How can a small protein hold on to a patch of enzyme where charged groups, greasy side chains and exposed backbone lie side by side? Covering nonpolar surface generally pays, but each polar group stripped of water needs a new partner. The target here is an SDR family oxidoreductase from Actinomycetes, and the binder is a 69-residue minibinder.

Target sequence: MAPPGGRVHERGPRPGLHGDLPRRLRGLTRTERDARSRRTNATHERNEPTQRTNRRRGGVVTEQLVDLTGKIVVVTGAAQGQGAEHARLCARLGARVVLTDLEASAVRAVADEIGPAALGLALDVGSENAWREVMEEVRERFGRVDVLVNNAAAYRKVPLAELSEKELLTTLQINLVGPVLGIKAVTPLMSEHGGSVINISSTAGLNGYEGGLAYSASKFGLRGASRSAAKELGPLGIRVNCICPGPIDTAMISEETRSGGGAVAHLPIPRPGRPAEVSALVAFLASDAGSYCTGQDFVVDGGQTA

Starting binder: SIPVTKISDDIRVYYDDNGNKLVLYLPPDADTDDVLERIRVEYDEDGNKQILYDDDDGDDDDIILYQYI

Here is the predicted structure of the unmutated complex.
């Protein structure tokens, strides 16, 4: 019956939280990150009983600041682009990942590429019934959700005079209502142990753009919903944060923009961001390293909104 | 003849030759091939993809095209 006397820390102060970051995820290719993560993870373990010092050389400790081992991570819009990269990185960091997207075959192809840690499911994020069905399958297979990444979104540039009510409502349904339905759907699977919800907003949720009224409204609204959810769910140990990316190098940008021309030429970091640079924030907020972050916006935009 | 996946009565998913995902919100009876022939992809000054639909012969207000991110 001994009390936990002698435990200086349960989930322990993570050493990396004191500003010691021996490895950074930024600037690494996906292949380079995989190799490094694999090397540092393979030694974990301090198969401890506590011999955390018995494998060290010269006092160097090779711990991963961001570790998703054992976490169940759900990612929406995961069949391509940033969502697929979020899923890949989380899997490389030890998570089991449920990838979702509108088309089952596309998202299952990405899940197959990732391997046994991944499961692909069809999901229309704008449908409450679809969320319920997906979460029932997740409950049956895993019994919990630790992380939800609300990445799915729709975008179209449209002049105000041509923006119909139907298109406006459809944009809001996908980009705002969808994430809210997702938060509702995962909460019963998070509430016993806590979790992390990461809503992918945009710099269009921080500033308005010509032709972007519906998109900006949805992305501004998502930040508001995130702050409300963070306050309500915080007592359950559930954190809710937004990431606000600027221009990101995906298959959707022109070659001129990819090489640092056009509108990105004027950014403080004059290039588009890489999907992995957004995924690094996703992984941080998903992990215990982000355990004191909730209700906030995390901008990754090359200085666009500064 | 373009590979298009029907998700529901209103929703179609299509991947163009460049791998861009397009989500079409259409009336159930819309001619998907006709809609796809009228789509152009351009990039705006910020480098963002802009999907345009040529509807010079009528008002197709019920047709909504999205890039799904």
């Amino acid at each position: 019956m001994a009390p936990p006397g002698g435990r200086v820390h349960e989930r322990g102060p993570r050493p990396g939280l004191h500003g010691d970051l021996p490895r950074r995820l930024r600037g690494l290719t996906r292949t380079e990150r995989d190799a490094r993560s694999r090397r540092t993870n393979a030694t974990h373990e301090r198969n401890e009983p506590t011999q955390r010092t018995n494998r060290r050389r010269g006092g160097v400790v090779t711990e991963q600041l961001v570790d998703l081992t054992g976490k169940i991570v759900v990612v929406t819009g995961a069949a391509q682009g940033q969502g697929a990269e979020h899923a890949r990185l989380c899997a490389r960091l030890g998570a089991r990942v449920v990838l979702t997207d509108l088309e089952a075959s596309a998202v299952r192809a990405v899940a197959d590429e990732i391997g046994p840690a991944a499961l692909g499911l069809a999901l229309d994020v704008g449908s409450e019934n679809a969320w319920r069905e997906v979460m029932e399958e997740v409950r049956e297979r895993f019994g919990r959700v630790d992380v939800l990444v609300n990445n799915a979104a729709a975008y179209r540039k449209v002049p105000l005079a041509e923006l119909s009510e139907k298109e406006l409502l459809t944009t809001l349904q996908i980009n705002l209502v969808g994430p809210v339905l997702g938060i509702k759907a995962v909460t019963p699977l998070m509430s016993e142990h806590g979790g992390s919800v990461i809503n992918i907003s945009s710099t269009a949720g921080l500033n308005g753009y010509e032709g972007g009224l519906a998109y900006s409204a949805s992305k501004f609204g998502l930040r508001g919903a995130s702050r409300s959810a963070a306050k309500e769910l915080g007592p359950l140990g559930i954190r809710v944060n937004c990431i606000c990316p600027g221009p990101i190098d995906t298959a959707m940008i022109s070659e001129e923009t990819r090489s640092g021309g056009g509108a990105v030429a004027h950014l403080p970091i004059p290039r588009p961001g890489r999907p992995a640079e957004v995924s690094a924030l996703v992984a941080f907020l998903a992990s215990d390293a982000g355990s004191y972050c909730t209700g906030q916006d995390f901008v990754v935009d090359g200085g666009q909104t500064a | 003849s373009i590979p298009v996946t029907k998700i529901s009565d209103d929703i179609r998913v299509y991947y163009d030759d460049n791998g861009n995902k397009l989500v079409l919100y259409l009336p159930p009876d819309a001619d998907t091939d006709d809609v796809l022939e009228r789509i152009r992809v351009e990039y705006d000054e910020d480098g963002n993809k802009q999907i345009l639909y040529d509807d010079d012969d009528g008002d197709d207000d019920d047709i909504i095209l999205y890039q799904y991110i």

All structures and binding outcomes here are computed predictions, not measurements. Each mutant is built from, and compared with, the best design so far, called the incumbent. Changes always refer to the binder, and target residues are marked as such.

## Mutant 1: G47N

Q: The starting binder has no reliable pose, so G47, in its fifth strand, has no assignable partner. What does G47N do?

A: Predicted affinity is about level, and the starting design stays. N47 hydrogen-bonds to target E256 and makes a backbone hydrogen bond with target S254, without evident benefit.

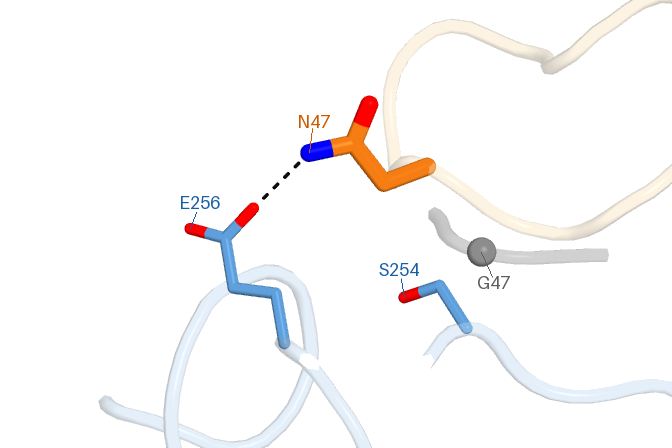
G47N near target S254 and E256, with the old binder laid onto the new pose; the old residue is gray, the new orange and the target's blue. The close-ups each come from a single predicted structure, whose polar contacts are dashed; the text follows the consensus of the predictions, so the two can differ.

## Mutant 2: N18D

Q: Loop residue N18 likewise has no assignable contacts. What follows when N18D makes it acidic?

A: Predicted affinity rises, and this becomes the incumbent. D18 only grazes target A251, so its contacts do not explain the gain.

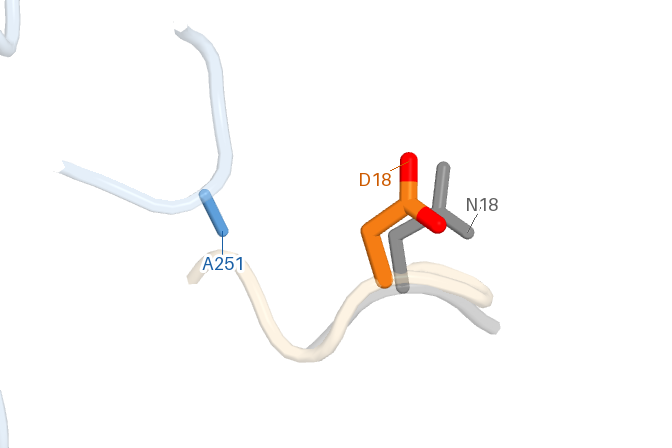
N18D beside target A251.

## Mutant 3: I11F+K21L

Q: In strand 2, I11 has no consistent target contact. In strand 3, K21 rests on target Q80 and forms a salt bridge with target D101. How does I11F+K21L fare?

A: Predicted affinity falls sharply, and no dependable pose remains. Leucine may deprive target D101 of a polar partner, though I11F could also be responsible.

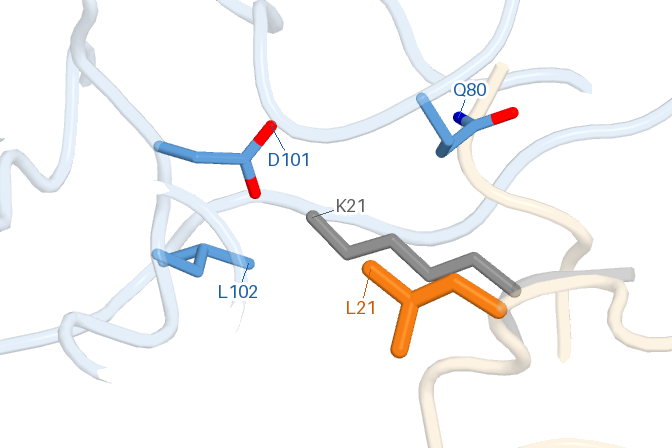
K21L, laid onto the earlier pose, with target Q80, D101 and L102.

## Mutant 4: I64N

Q: I64, in strand 6, lies against E167 on a target helix. What is the effect of the similarly sized but polar I64N?

A: It is predicted to be very harmful, and the binder can no longer be placed with confidence. This spot probably favors a nonpolar group against the carbon portions of the helix's side chains.

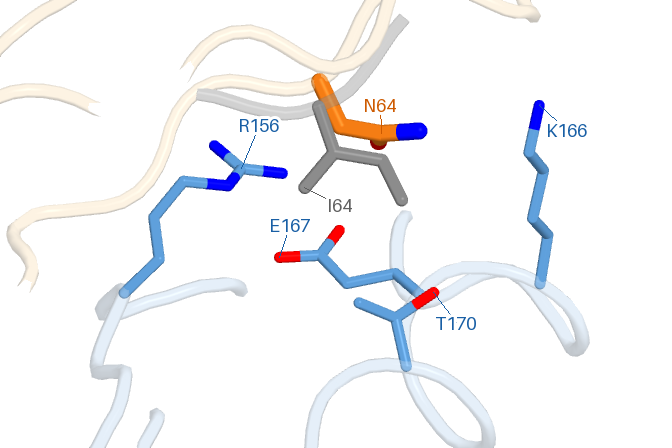
I64N among target R156, K166, E167 and T170.

## Mutant 5: D18N+Y68F

Q: D18 brushes target A251. Y68, in strand 6, has a backbone hydrogen bond with target Q80 and contacts target L102, A154 and I174. What comes of D18N+Y68F?

A: Predicted affinity falls. In a shifted pose, N18 still brushes target A251, while F68 keeps its packing, adds target A153 and loses the hydrogen bond. Undoing the helpful N18D could account for the decline, so the missing hydroxyl cannot be singled out.

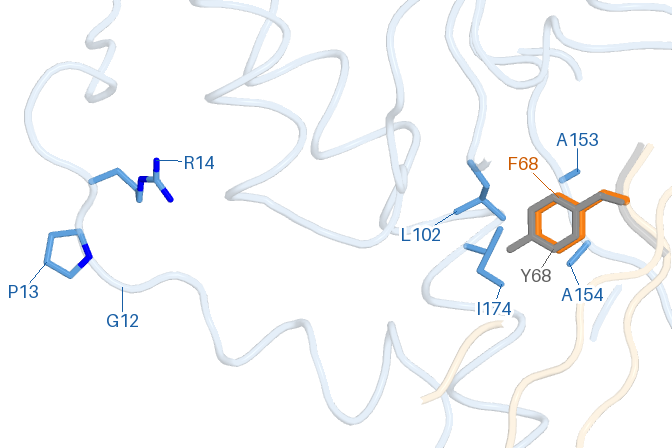
Y68F with target L102, A153, A154 and I174.

## Mutant 6: D16K+K49R

Q: D16, in strand 2, makes no lasting target contact. K49, in strand 5, pairs backbones with target M252 and leans on it. What does D16K+K49R do?

A: The pair is predicted to be harmful, and the pose becomes uncertain. Either the charge reversal or arginine's bulkier tip could be at fault.

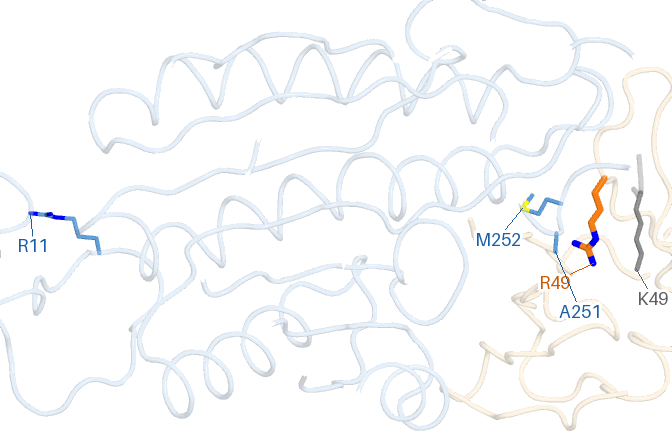
K49R near target R11, A251 and M252.

## Mutant 7: Q67F

Q: Q67, in strand 6, shares a backbone hydrogen bond with target Y155 and sits against target M252. How does Q67F compare?

A: Predicted affinity rises greatly, and Q67F joins N18D in the incumbent. F67 keeps the same partners, but the pose moves: binder Y15 now hydrogen-bonds to target E103, and binder Y43 meets target I253 and S254, while some other contacts lapse. A nonpolar ring plausibly suits methionine better than an amide does.

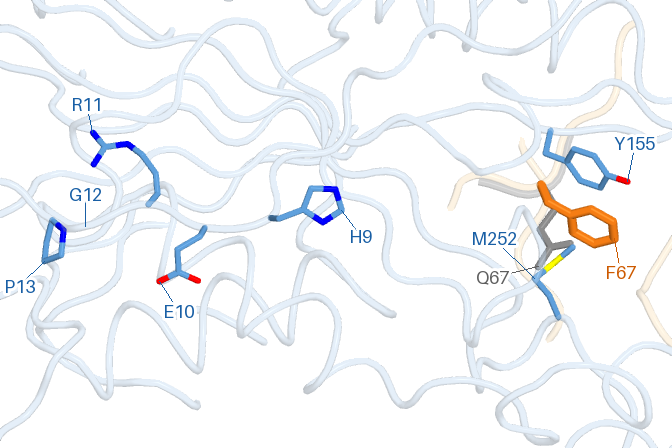
Q67F with target Y155, M252 and the stretch from H9 to P13.

## Mutant 8: F67H

Q: F67 pairs with the backbone of target Y155 and covers target M252. What happens with the smaller, more polar ring of F67H?

A: Predicted affinity falls steeply. H67 retains both partners, but among other rearrangements, binder Y15 loses its bond to target E103 and binder K49 leaves target A251. As with glutamine, polarity beside the methionine is the likely drawback.

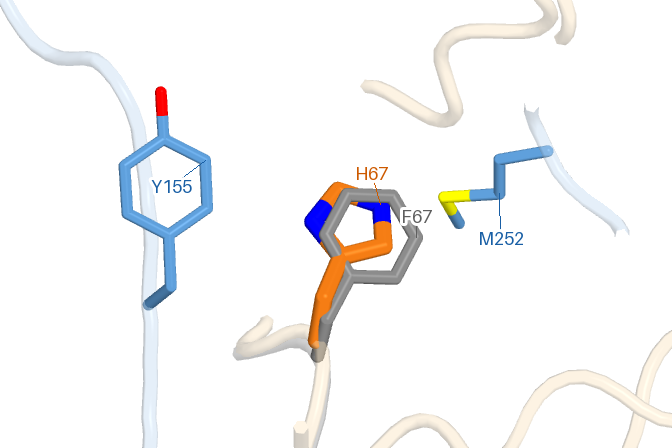
F67H beside target Y155 and M252.

## Mutant 9: F67P

Q: Starting again from F67, with its contacts to target Y155 and M252, what does F67P do?

A: This change is predicted to be very harmful. The pose shifts, and P67 scarcely reaches target Y155, losing both the backbone bond and the methionine contact. Proline has no amide hydrogen and fits strands poorly, which probably disrupts the pairing.

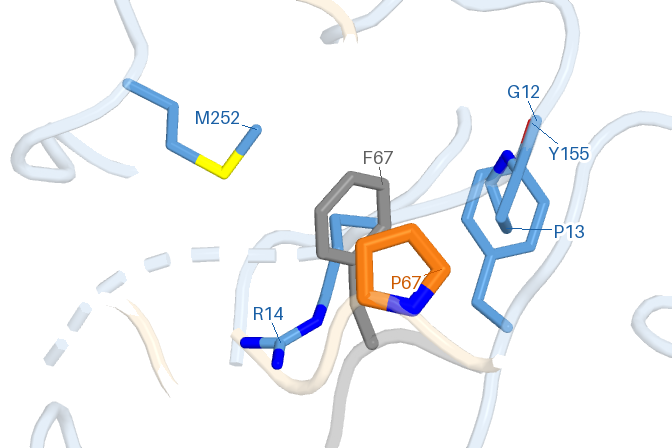
F67P with target Y155, M252 and G12 to R14.

## Mutant 10: I64T

Q: In the incumbent, I64 spans target K166, E167 and T170. How does I64T, which keeps a branched side chain, perform?

A: Predicted affinity falls. T64 still meets target K166 and E167 but not T170, and binder Y66 loses contact with target Y155 and T171. Together with I64N, this suggests that nonpolar bulk matters here.

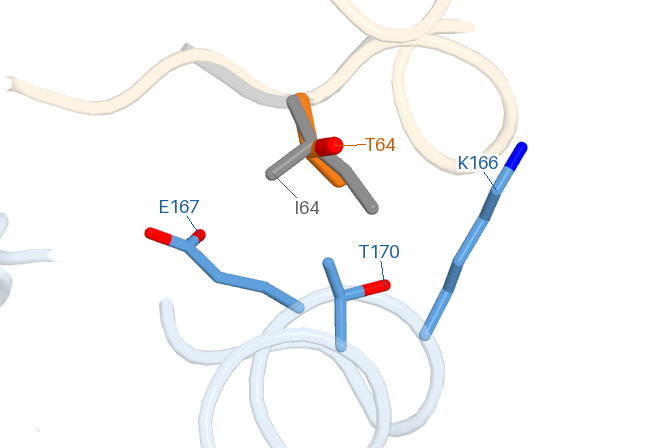
I64T facing target K166, E167 and T170.

## Mutant 11: K49Q

Q: K49 lies along target A251 and M252, hydrogen-bonding to the backbone of each. What is the result of K49Q?

A: The change is predicted to be harmful. Q49 keeps only the packing against target M252. Lysine's long, slender chain and terminal amine may fit this loop particularly well, which would also agree with the arginine mutant.

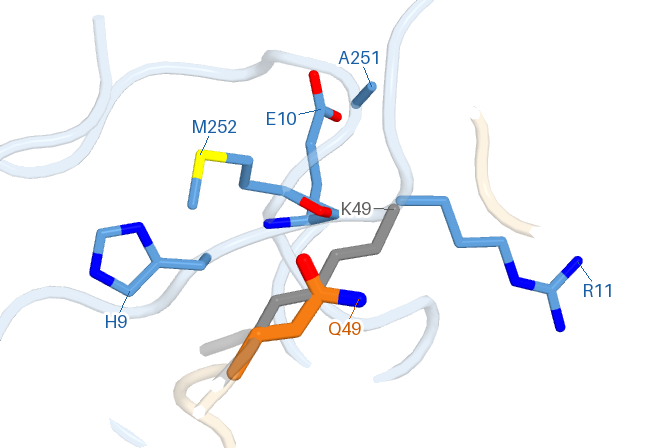
K49Q with target A251, M252 and H9 to R11.

## Mutant 12: Y15E+I69V

Q: Y15, in strand 2, hydrogen-bonds to target E103. The terminal I69 pairs backbones with target A153 and nestles against it and target M252. What does Y15E+I69V bring?

A: Predicted affinity falls. E15 has no stable partner, and V69 keeps the backbone bond without the packing. Repulsion from target E103 and valine's shorter reach are both plausible causes, and they cannot be separated here.

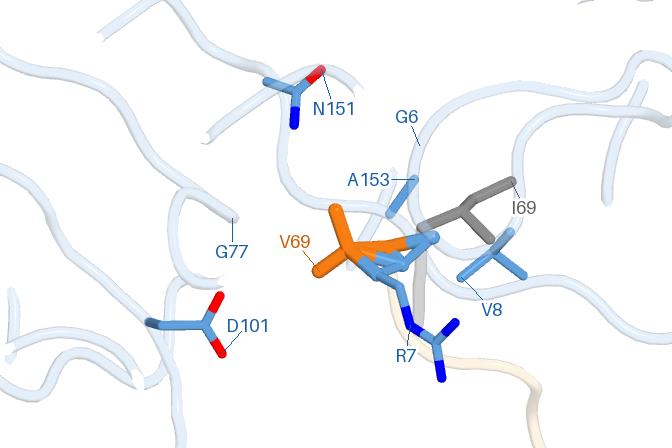
I69V near target G77, D101, N151 and A153.

## Mutant 13: N20Q+K21Q

Q: In strand 3, N20 has no persistent contact, while K21 forms a salt bridge with target D101. How does N20Q+K21Q turn out?

A: The pair is predicted to be helpful and is carried forward. Q20 reaches target M252, and Q21 hydrogen-bonds to target D101 and makes a backbone hydrogen bond with target Q80. The pose shifts, bringing binder D62 into a salt bridge with target K166. A neutral donor apparently can satisfy target D101, although neither change can claim the gain alone.

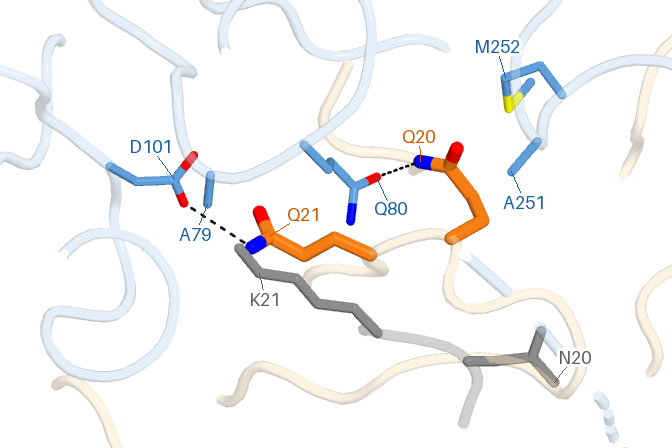
N20Q+K21Q with target Q80, D101, A251 and M252.

## Mutant 14: N48M

Q: N48, in strand 5, only skims target M252 and I253. What does the longer, greasier side chain of N48M do?

A: Predicted affinity hardly moves, so the incumbent stands. M48 settles against target Y155 and M252 in an altered pose, a reminder that added contact need not mean improvement.

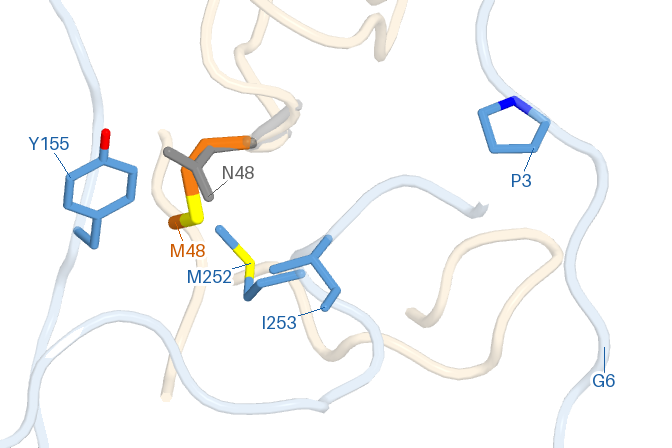
N48M near target Y155, M252 and I253.

## Mutant 15: Y15F

Q: Y15 still hydrogen-bonds to target E103. What happens when Y15F removes its hydroxyl?

A: The change is predicted to be harmless but offers no gain, and it is not kept. The pose adjusts, and F15 rests on target E103 and A106. Ring packing may make up for the lost hydrogen bond.

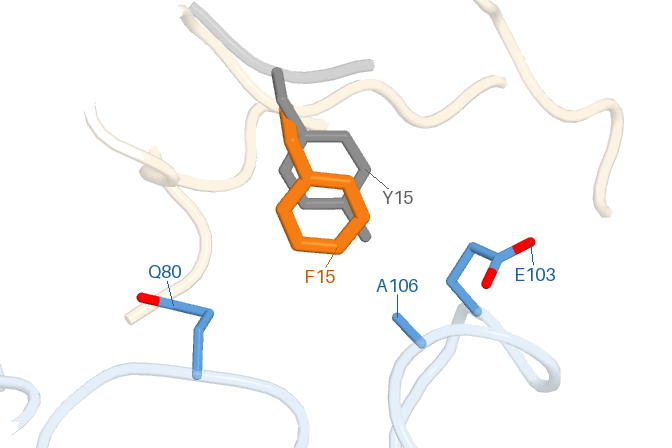
Y15F with target Q80, E103 and A106.

## What this target wants

The best design is mutant 13, which carries N18D+N20Q+K21Q+Q67F. Its predicted affinity is far above that of the start, and its interface is modelled with confidence.

Final binder: SIPVTKISDDIRVYYDDDGQQLVLYLPPDADTDDVLERIRVEYDEDGNKQILYDDDDGDDDDIILYFYI

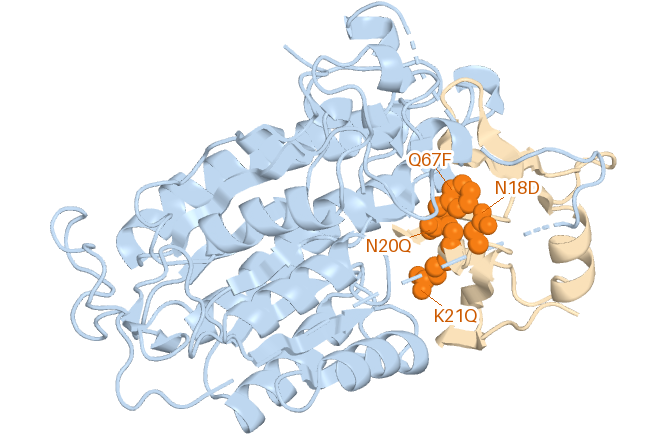
The final complex, with the target pale blue, the binder pale orange and side chains that differ from the start as orange spheres.

The predictions favor a binder whose last strand pairs with the target's backbone, position 67 with target Y155 and position 69 with target A153, while presenting sizeable nonpolar side chains. The clearest preferences are phenylalanine at 67, against target M252, and isoleucine at 64, against the helix bearing target K166, E167 and T170. Binder Y68 and I69 also look worth keeping, though each was changed only as part of a pair.

Around this strand, the predictions favor lysine at binder position 49 for the target's A251–M252 loop, a hydrogen-bond donor at 21 for target D101, and either tyrosine or phenylalanine at 15 beside target E103. Glutamines at 20 and 21 help as a pair, and aspartate at 18 helps for reasons the contacts leave open.

They disfavor proline or polar side chains at 67, polar replacements at 64, and glutamine at 49. More tentatively, they argue against leucine facing target D101 and an acid facing target E103.